# Side-chain swaps in a minibinder against an ACT domain protein

The target is an ACT domain-containing protein from Rhodospirillales. The site runs along a strand near its C terminus and the loop that follows, taking in a helix and part of the N-terminal segment. All structures and binding outcomes here come from computation, and none is measured.

Target sequence: MSFEPWALVGLHASVRFTVVAEASPGLLPRLLEPFARRDLTPDSFESVRQGADLRVEIFMHAMPAEVVHLVEGNLRQVVGVRSLVRRQEITGSVRRRAA

Starting binder, 74 residues: MKVKGKKDGEIVDQVAKTKSGELLYIRFELESPNTLDVLITKDPDNFDEVDRFIQITRDEDDPFEDPEVEIKED

Modelled complex:
């Protein structure tokens, strides 16, 4: 378990998840579920076939920064996911937590 | 301004100039082997409150390489 060194509560992040997963009929719905459960609608959702896998890019312009790690965790647990890269960006004052 | 960590492992500092001539100070920090923070501030003496924060996370079994190599090599 890691400590969050940055004070993120109340901030919004631009987030991109890049997923590589085994292609299957239920994969894409399962990747969308963690967002839908939280009333989050991705701004874009793209899937490209790569052999036996799908590369899926999920982008949200303004996602509550404090839930990003929860959604990431949900995505990593989806059956068939081989890798997940998350890139997030916050513009504006972001403070490191006091120790 | 100090340039620190170009070859010191976990910290790499850079300076960029905007089109309007404003300087931005950029620090690359490995928060963990698989999490890279990119910190951007207008104040080179303050990386504890930044103007732009970028974080990239990879899988635990695919950590970033040596920070100075990963950041300096394209």
């Amino acid at each position: 378990m890691s400590f969050e060194p940055w004070a993120l509560v109340g901030l919004h992040a631009s987030v991109r998840f890049t997923v590589v997963a085994e292609a299957s009929p239920g994969l894409l719905p399962r990747l969308l579920e963690p967002f839908a459960r939280r009333d989050l609608t991705p701004d874009s959702f793209e899937s490209v076939r790569q052999g036996a896998d799908l590369r899926v890019e999920i982008f949200m312009h303004a996602m509550p920064a404090e839930v990003v790690h929860l959604v990431e965790g949900n995505l990593r647990q989806v059956v068939g996911v081989r890798s997940l890269v998350r890139r997030q960006e916050i513009t504006g004052s972001v403070r490191r937590r006091a120790a | 301004m100090k340039v620190k960590g170009k070859k010191d492992g976990e910290i790499v500092d850079q300076v960029a100039k905007t089109k309007s001539g404003e300087l931005l100070y950029i620090r690359f920090e490995l928060e963990s082997p698989n999490t890279l923070d990119v910190l951007i501030t207008k104040d080179p003496d303050n990386f504890d409150e930044v103007d732009r924060f970028i974080q990239i996370t990879r899988d635990e079994d695919d950590p970033f390489e040596d920070p100075e190599v990963e950041i300096k090599e394209d």

Binder residues 47 to 59 lie antiparallel to target residues 84 to 96, joined by backbone hydrogen bonds. Each design is made from, and compared with, the best so far, which we call the baseline.

## E31D and D59E

Binder Glu31 rests against target Pro5, near the like-charged Glu4. Binder Asp59 forms a salt bridge with target Arg76, touches Ser83 and hydrogen-bonds to the Leu84 backbone. If we introduce E31D and D59E, we see looser predicted binding.

Asp31 has no lasting contact. Glu59 gains a backbone bond to target Leu84 but gives up both polar side-chain interactions, so it may be too long for this spot.

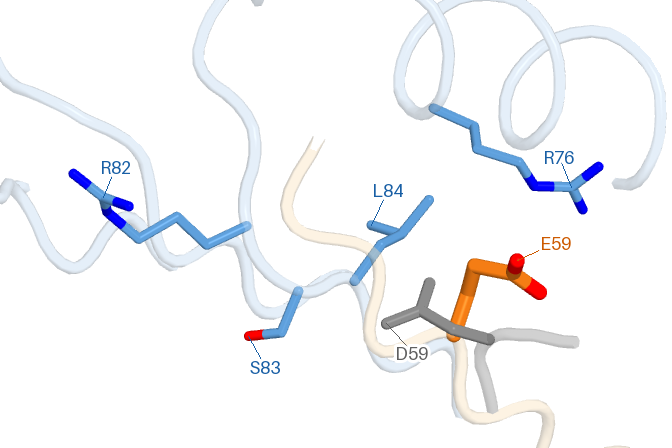
D59E beside target Arg76, Ser83 and Leu84, with the old side chain gray, the new one orange and target residues blue. These views use one predicted model apiece and draw its polar contacts as dashes; the text counts only contacts that most of the models share.

## R58E and P63E

Binder Arg58 only grazes target Arg76 and Leu84, and binder Pro63, also in a loop, has no regular partner. In silico, R58E with P63E should lower affinity sharply.

The binder no longer docks convincingly. Such faint original contacts do not explain this, though losing the proline might loosen the loop.

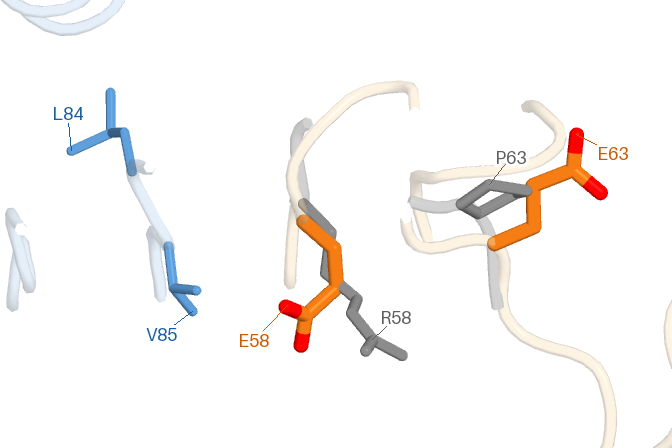
R58E and P63E, shown with target Leu84 and Val85.

## R52L and I56L

On the binder's pairing strand, Arg52 makes a salt bridge with target Glu89, and Ile56 leans on target Arg87. Against the baseline, R52L with I56L likely loses heavily on predicted binding.

No reliable complex emerges. Leucine can replace neither the arginine's charge nor the isoleucine's strand-favoring beta branch, and either loss could matter.

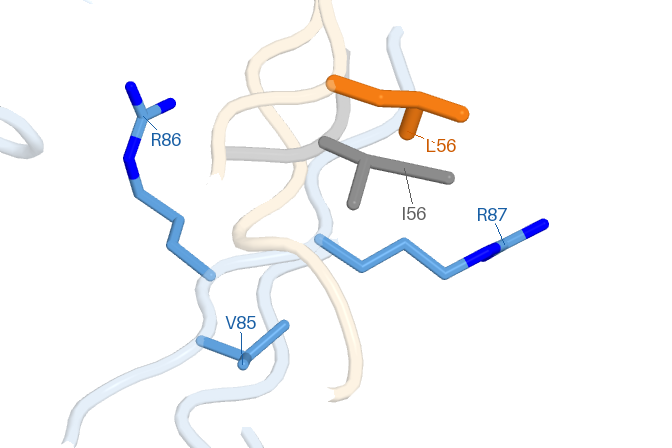
I56L, overlaid on the baseline pose, beside target Val85, Arg86 and Arg87.

## D48E and Q55R

Binder Asp48 holds target Arg96 by a backbone bond and a salt bridge. Binder Gln55 hydrogen-bonds to target Arg86 and pairs with Gln88. The D48E, Q55R variant is predicted to lose much of its affinity.

Its placement is uncertain. An arginine facing target Arg86 would plausibly be repelled, although the longer acid at 48 may also fit poorly.

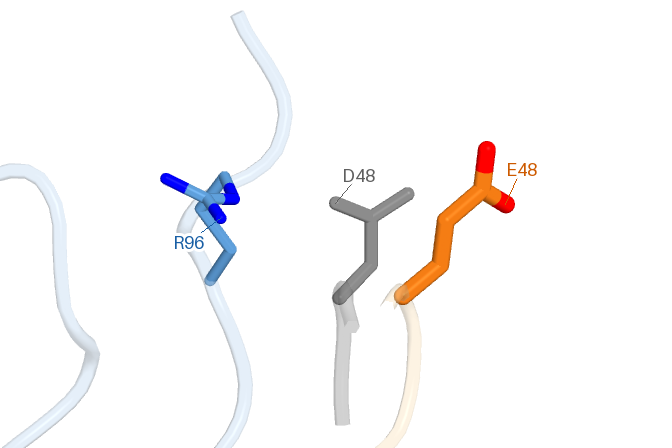
D48E, overlaid on the baseline pose, next to target Arg96.

## F53W and Q55H

Binder Phe53 nestles among target Trp6, Ile90 and Val94, on the same strand face as Gln55, the partner of target Arg86. With F53W and Q55H, the binder is a far weaker predicted hit than the baseline.

There is no trustworthy pose to inspect. Tryptophan may overfill the hydrophobic patch, and histidine may miss the glutamine's hydrogen bond.

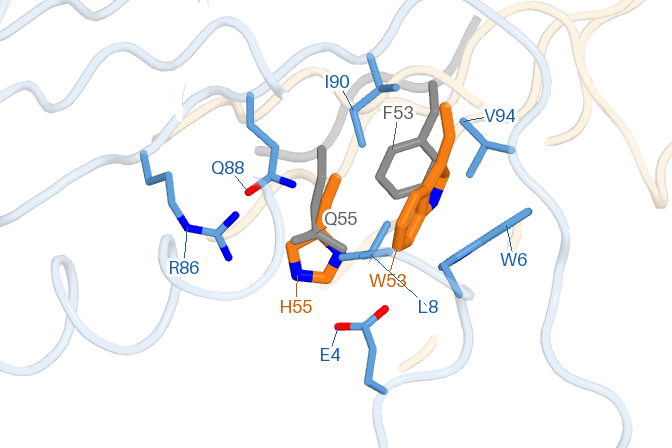
F53W and Q55H, overlaid on the baseline pose, among target Trp6, Arg86, Gln88, Ile90 and Val94.

## E31K and D59S

We return to binder Glu31, near target Glu4 and Pro5, and binder Asp59, which links target Arg76 and Leu84. Following E31K and D59S, the target is expected to be bound about as well as by the baseline, which stays in place.

Lys31 just brushes target Pro5. Ser59 lacks the salt bridge but still touches target Ser83, and bonds to the Leu84 backbone through both side chain and main chain. A short hydrogen-bonding residue may therefore suffice, unless the lysine is offsetting a loss.

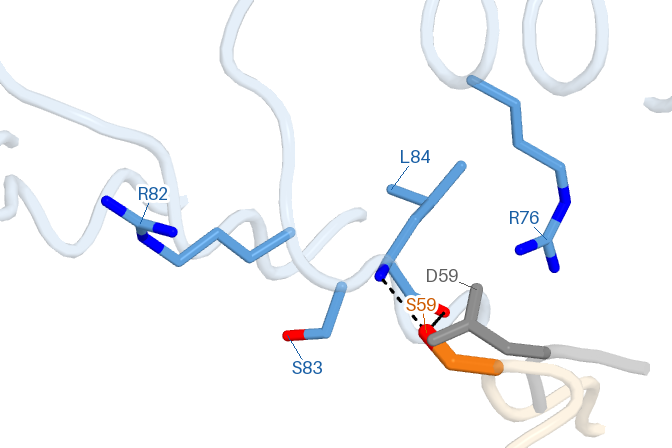
D59S with target Arg76, Ser83 and Leu84.

## R58E and D59G

Binder Arg58 and Asp59 both lie by target Arg76 and Leu84, though only the aspartate engages them firmly. If we introduce R58E and D59G, the modelled binding loosens.

Glu58 touches target Val85 and makes a backbone hydrogen bond to Arg76, while Gly59 has only a backbone bond to target Leu84. These apparently fail to make up for the missing aspartate side chain.

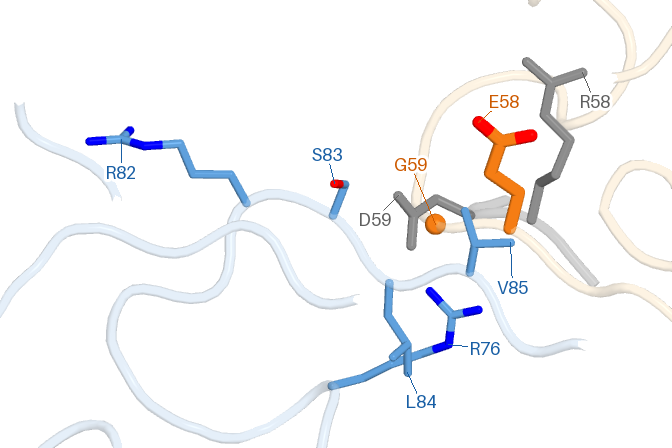
R58E and D59G near target Arg76, Ser83, Leu84 and Val85.

## D48A and I54N

Binder Asp48 pairs its charge with target Arg96, and binder Ile54 lies against target Arg87 and Glu89. In silico, D48A with I54N should lower affinity greatly.

The binder finds no dependable position. Alanine removes a salt bridge and asparagine replaces a good hydrophobic strand former, so both could contribute.

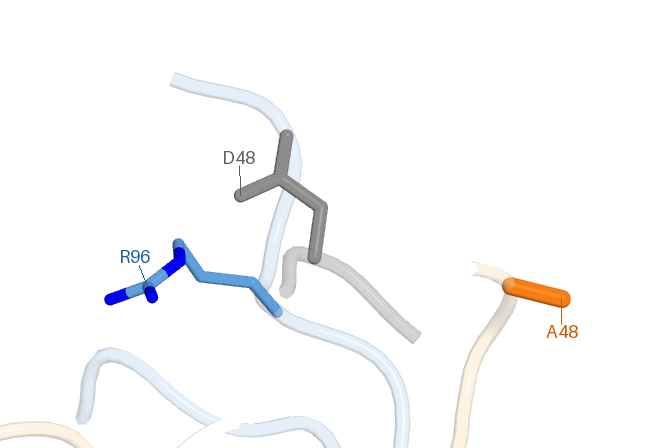
D48A, overlaid on the baseline pose, beside target Arg96.

## D37N and K72P

Binder Asp37, on a neighboring strand, hydrogen-bonds to target Trp6, while binder Lys72 sits in a loop without a persistent target contact. Against the baseline, D37N with K72P likely wins on predicted binding, and both swaps are carried forward.

Asn37 now only skims target Trp6, which hydrogen-bonds to binder Glu31 instead, and Pro72 stays off the interface. The exchange of partners may help, or proline may stiffen the binder's tail; we cannot separate the two.

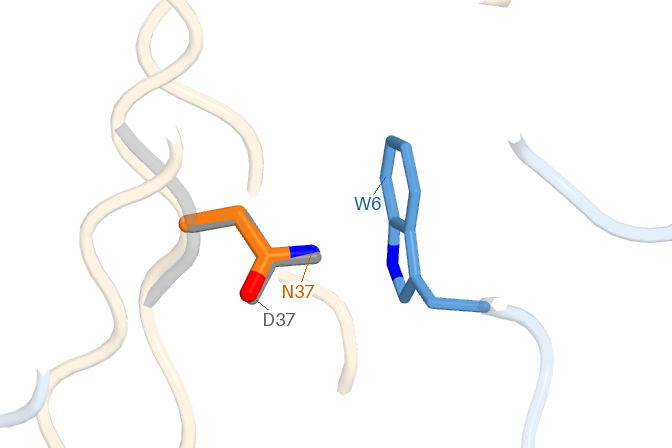
D37N next to target Trp6.

## S32A and D59G

Binder Ser32 has no settled contact, whereas Asp59 engages target Arg76, Ser83 and Leu84. The S32A, D59G variant loses predicted affinity relative to the new baseline.

Ala32 remains uninvolved, and Gly59 scarcely reaches target Arg76 or Leu84. A second setback with glycine suggests that position 59 benefits from a side chain.

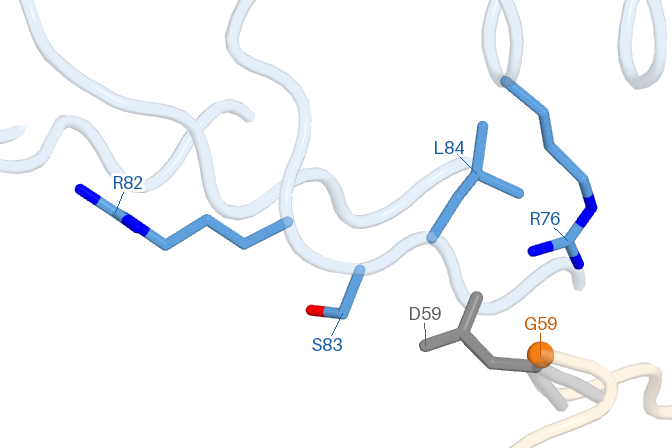
D59G with target Arg76, Ser83 and Leu84.

## F53N and D59S

Binder Phe53 covers target Trp6, Ile90 and Val94, and binder Asp59 ties down the loop at target Arg76 and Leu84. With F53N and D59S, the binder is computed to be a much weaker hit than the baseline.

No convincing complex forms. Since Ser59 was tolerated earlier, suspicion falls on the small, polar asparagine, which would leave the hydrophobic patch uncovered.

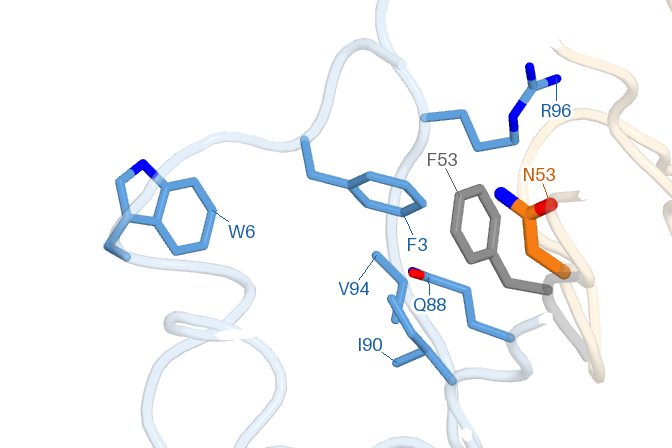
F53N among target Trp6, Ile90 and Val94.

## E31M and V50F

Binder Glu31 now touches target Pro5 and bonds to Trp6, while binder Val50 pairs its backbone with target Val94. Following E31M and V50F, the target is expected to be bound far worse than by the baseline.

The docking is unresolved. Position 31 accepted other residues without losing the pose, so the bulky ring at 50 is the likelier cause, perhaps by disturbing the backbone pairing.

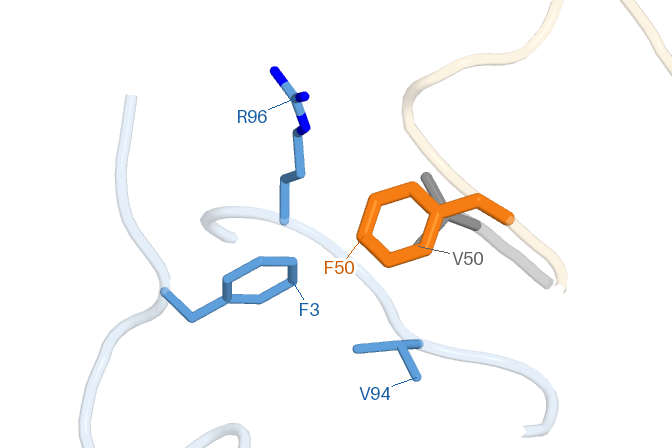
V50F near target Phe3, Val94 and Arg96.

## V50M and I54D

In this baseline, binder Val50 pairs with target Val94, and binder Ile54 rests on target Glu89. If we introduce V50M and I54D, we see much looser predicted binding.

New contacts cannot be read reliably. Aspartate would put a negative charge beside target Glu89, and methionine may be another oversized replacement for valine.

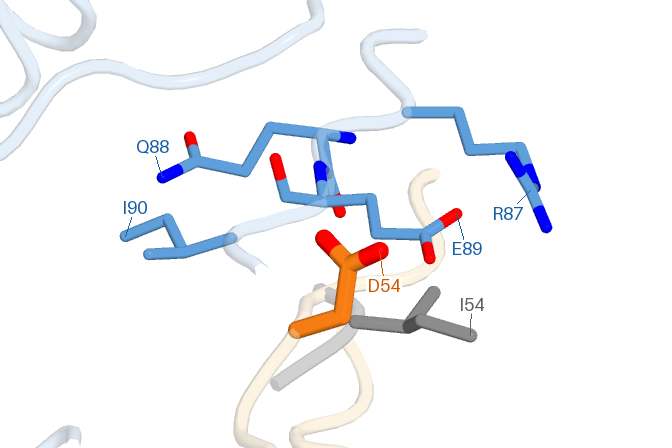
I54D, overlaid on the baseline pose, opposite target Arg87 and Glu89.

## Q55E and P72E

Binder Gln55 hydrogen-bonds to target Arg86 and lies along Gln88, while binder Pro72 makes no stable contact. In silico, Q55E with P72E should raise affinity substantially, and this design becomes the baseline.

Glu55 keeps the contacts with target Gln88 and forms a salt bridge with Arg86, despite the nearby target Glu4. Binder Glu72 has no steady partner, but binder Glu70 gains a backbone hydrogen bond to target Arg87, and binder Glu31 releases target Trp6. The new charge pair is the most plausible reason, though the swaps arrive together.

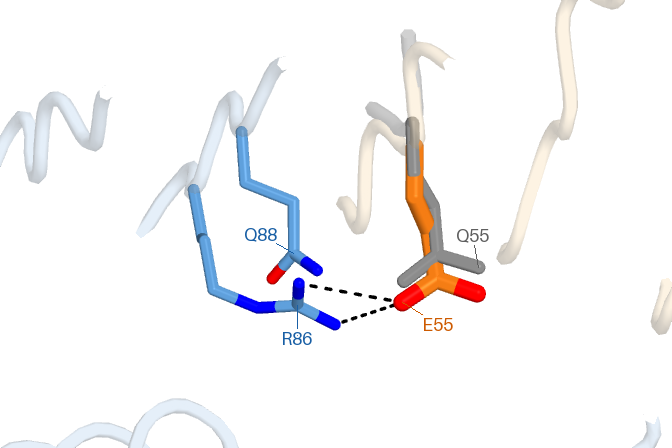
Q55E facing target Arg86 and Gln88.

## I11R and E55Q

Binder Ile11 is in a loop off the interface, and Glu55 holds the salt bridge to target Arg86. Against the baseline, I11R with E55Q likely loses on predicted binding.

Arg11 finds no partner. Gln55 falls back to a hydrogen bond, and binder Glu70 lets go of target Arg87. With binder Glu72 still present, this points to the charge at 55.

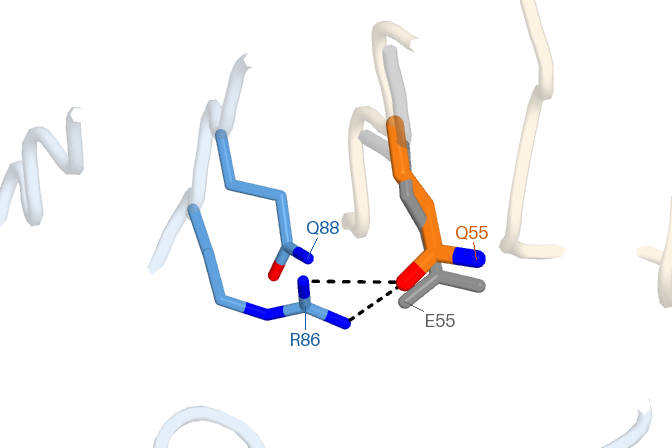
E55Q beside target Arg86 and Gln88.

## E10K and E55Q

Binder Glu10 is another loop residue without a lasting contact, and Glu55 pairs with target Arg86. The E10K, E55Q variant suffers a large loss of predicted affinity.

The salt bridge and the binder's Glu70 bond go again, and binder Arg52 leaves target Thr91. Lys10 stays clear of the target, so the contacts do not fully explain the steeper drop.

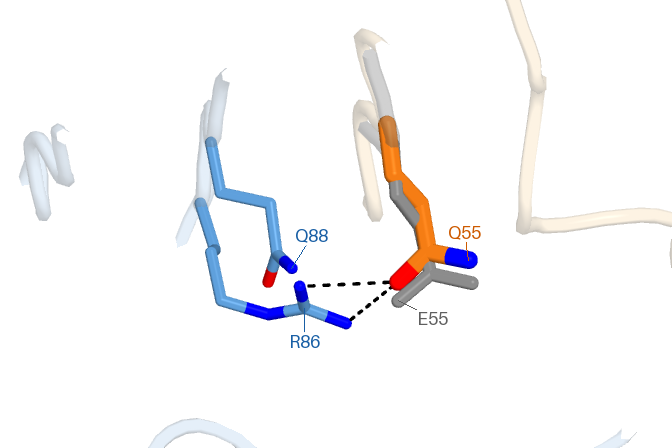
E55Q with target Arg86 and Gln88.

## F53R and E70Y

Binder Phe53 sits against target Trp6, Ile90 and Val94, and binder Glu70 has its backbone bond to target Arg87. With F53R and E70Y, the binder is a far weaker modelled hit than the baseline.

It cannot be placed with confidence. A charge in the hydrophobic patch is probably costly, though the tyrosine may share the blame.

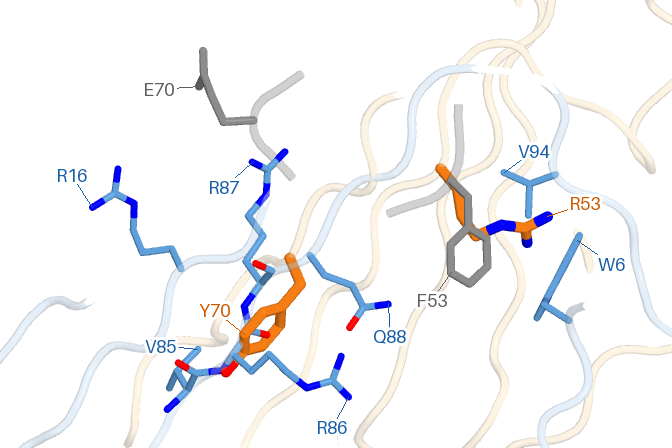
F53R and E70Y, overlaid on the baseline pose, with target Trp6, Arg87 and Val94.

## N46D and E55Q

Binder Asn46 lies just before the contacting loop residues, with no partner of its own, and Glu55 bridges to target Arg86. Following N46D and E55Q, the target is expected to be bound worse than by the baseline.

Asp46 adds no contact, and Gln55 offers only a hydrogen bond. Binder Thr57 shifts its side-chain bond from target Arg86 to target Glu72. Every return to glutamine fares worse, which supports the salt bridge, although each carries a second swap.

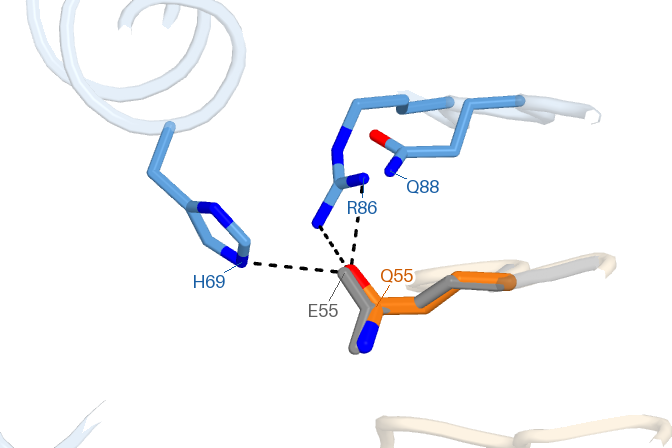
E55Q near target His69, Arg86 and Gln88.

## What this target wants from a binder

The best design is the one made by Q55E and P72E. It differs from the start by D37N, Q55E and K72E, and is predicted to bind far better, with a confidently modelled interface.

Final binder: MKVKGKKDGEIVDQVAKTKSGELLYIRFELESPNTLNVLITKDPDNFDEVDRFIEITRDEDDPFEDPEVEIEED

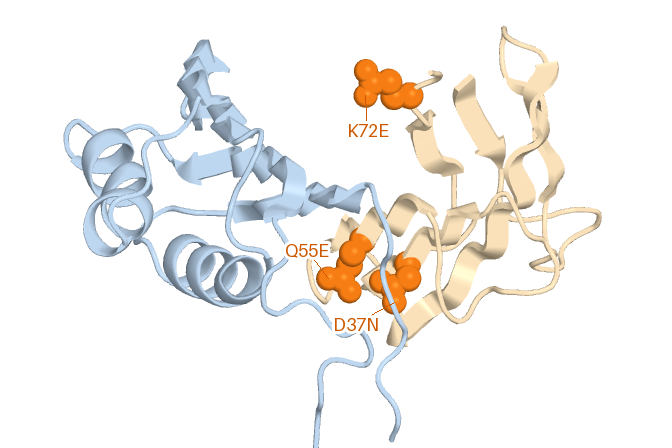
The final complex, with the target pale blue, the binder pale orange and the side chains of D37N, Q55E and K72E as orange spheres.

The predictions favor a binder strand that pairs with the target's backbone and answers its charges: Glu55 for target Arg86, Arg52 for target Glu89, Glu29 and Asp48 for target Arg96, and Glu49 for target Arg95. They also favor a closely fitted hydrophobic center, with binder Phe53 on target Trp6, Ile90 and Val94, supported by binder Leu39 and beta-branched residues at 50, 54, 56 and 57. Binder position 59 does best with a short side chain that hydrogen-bonds to the target's Leu84 backbone, either aspartate or perhaps serine. Binder Asn37 and Glu72 are retained, but their individual contributions are unknown.

Because the swaps come in pairs, the cautions are inferences. In the binder, the predictions disfavor replacing Phe53, enlarging Val50, making position 54 polar, putting a neutral or positive residue at 55, and using glycine or glutamate at 59.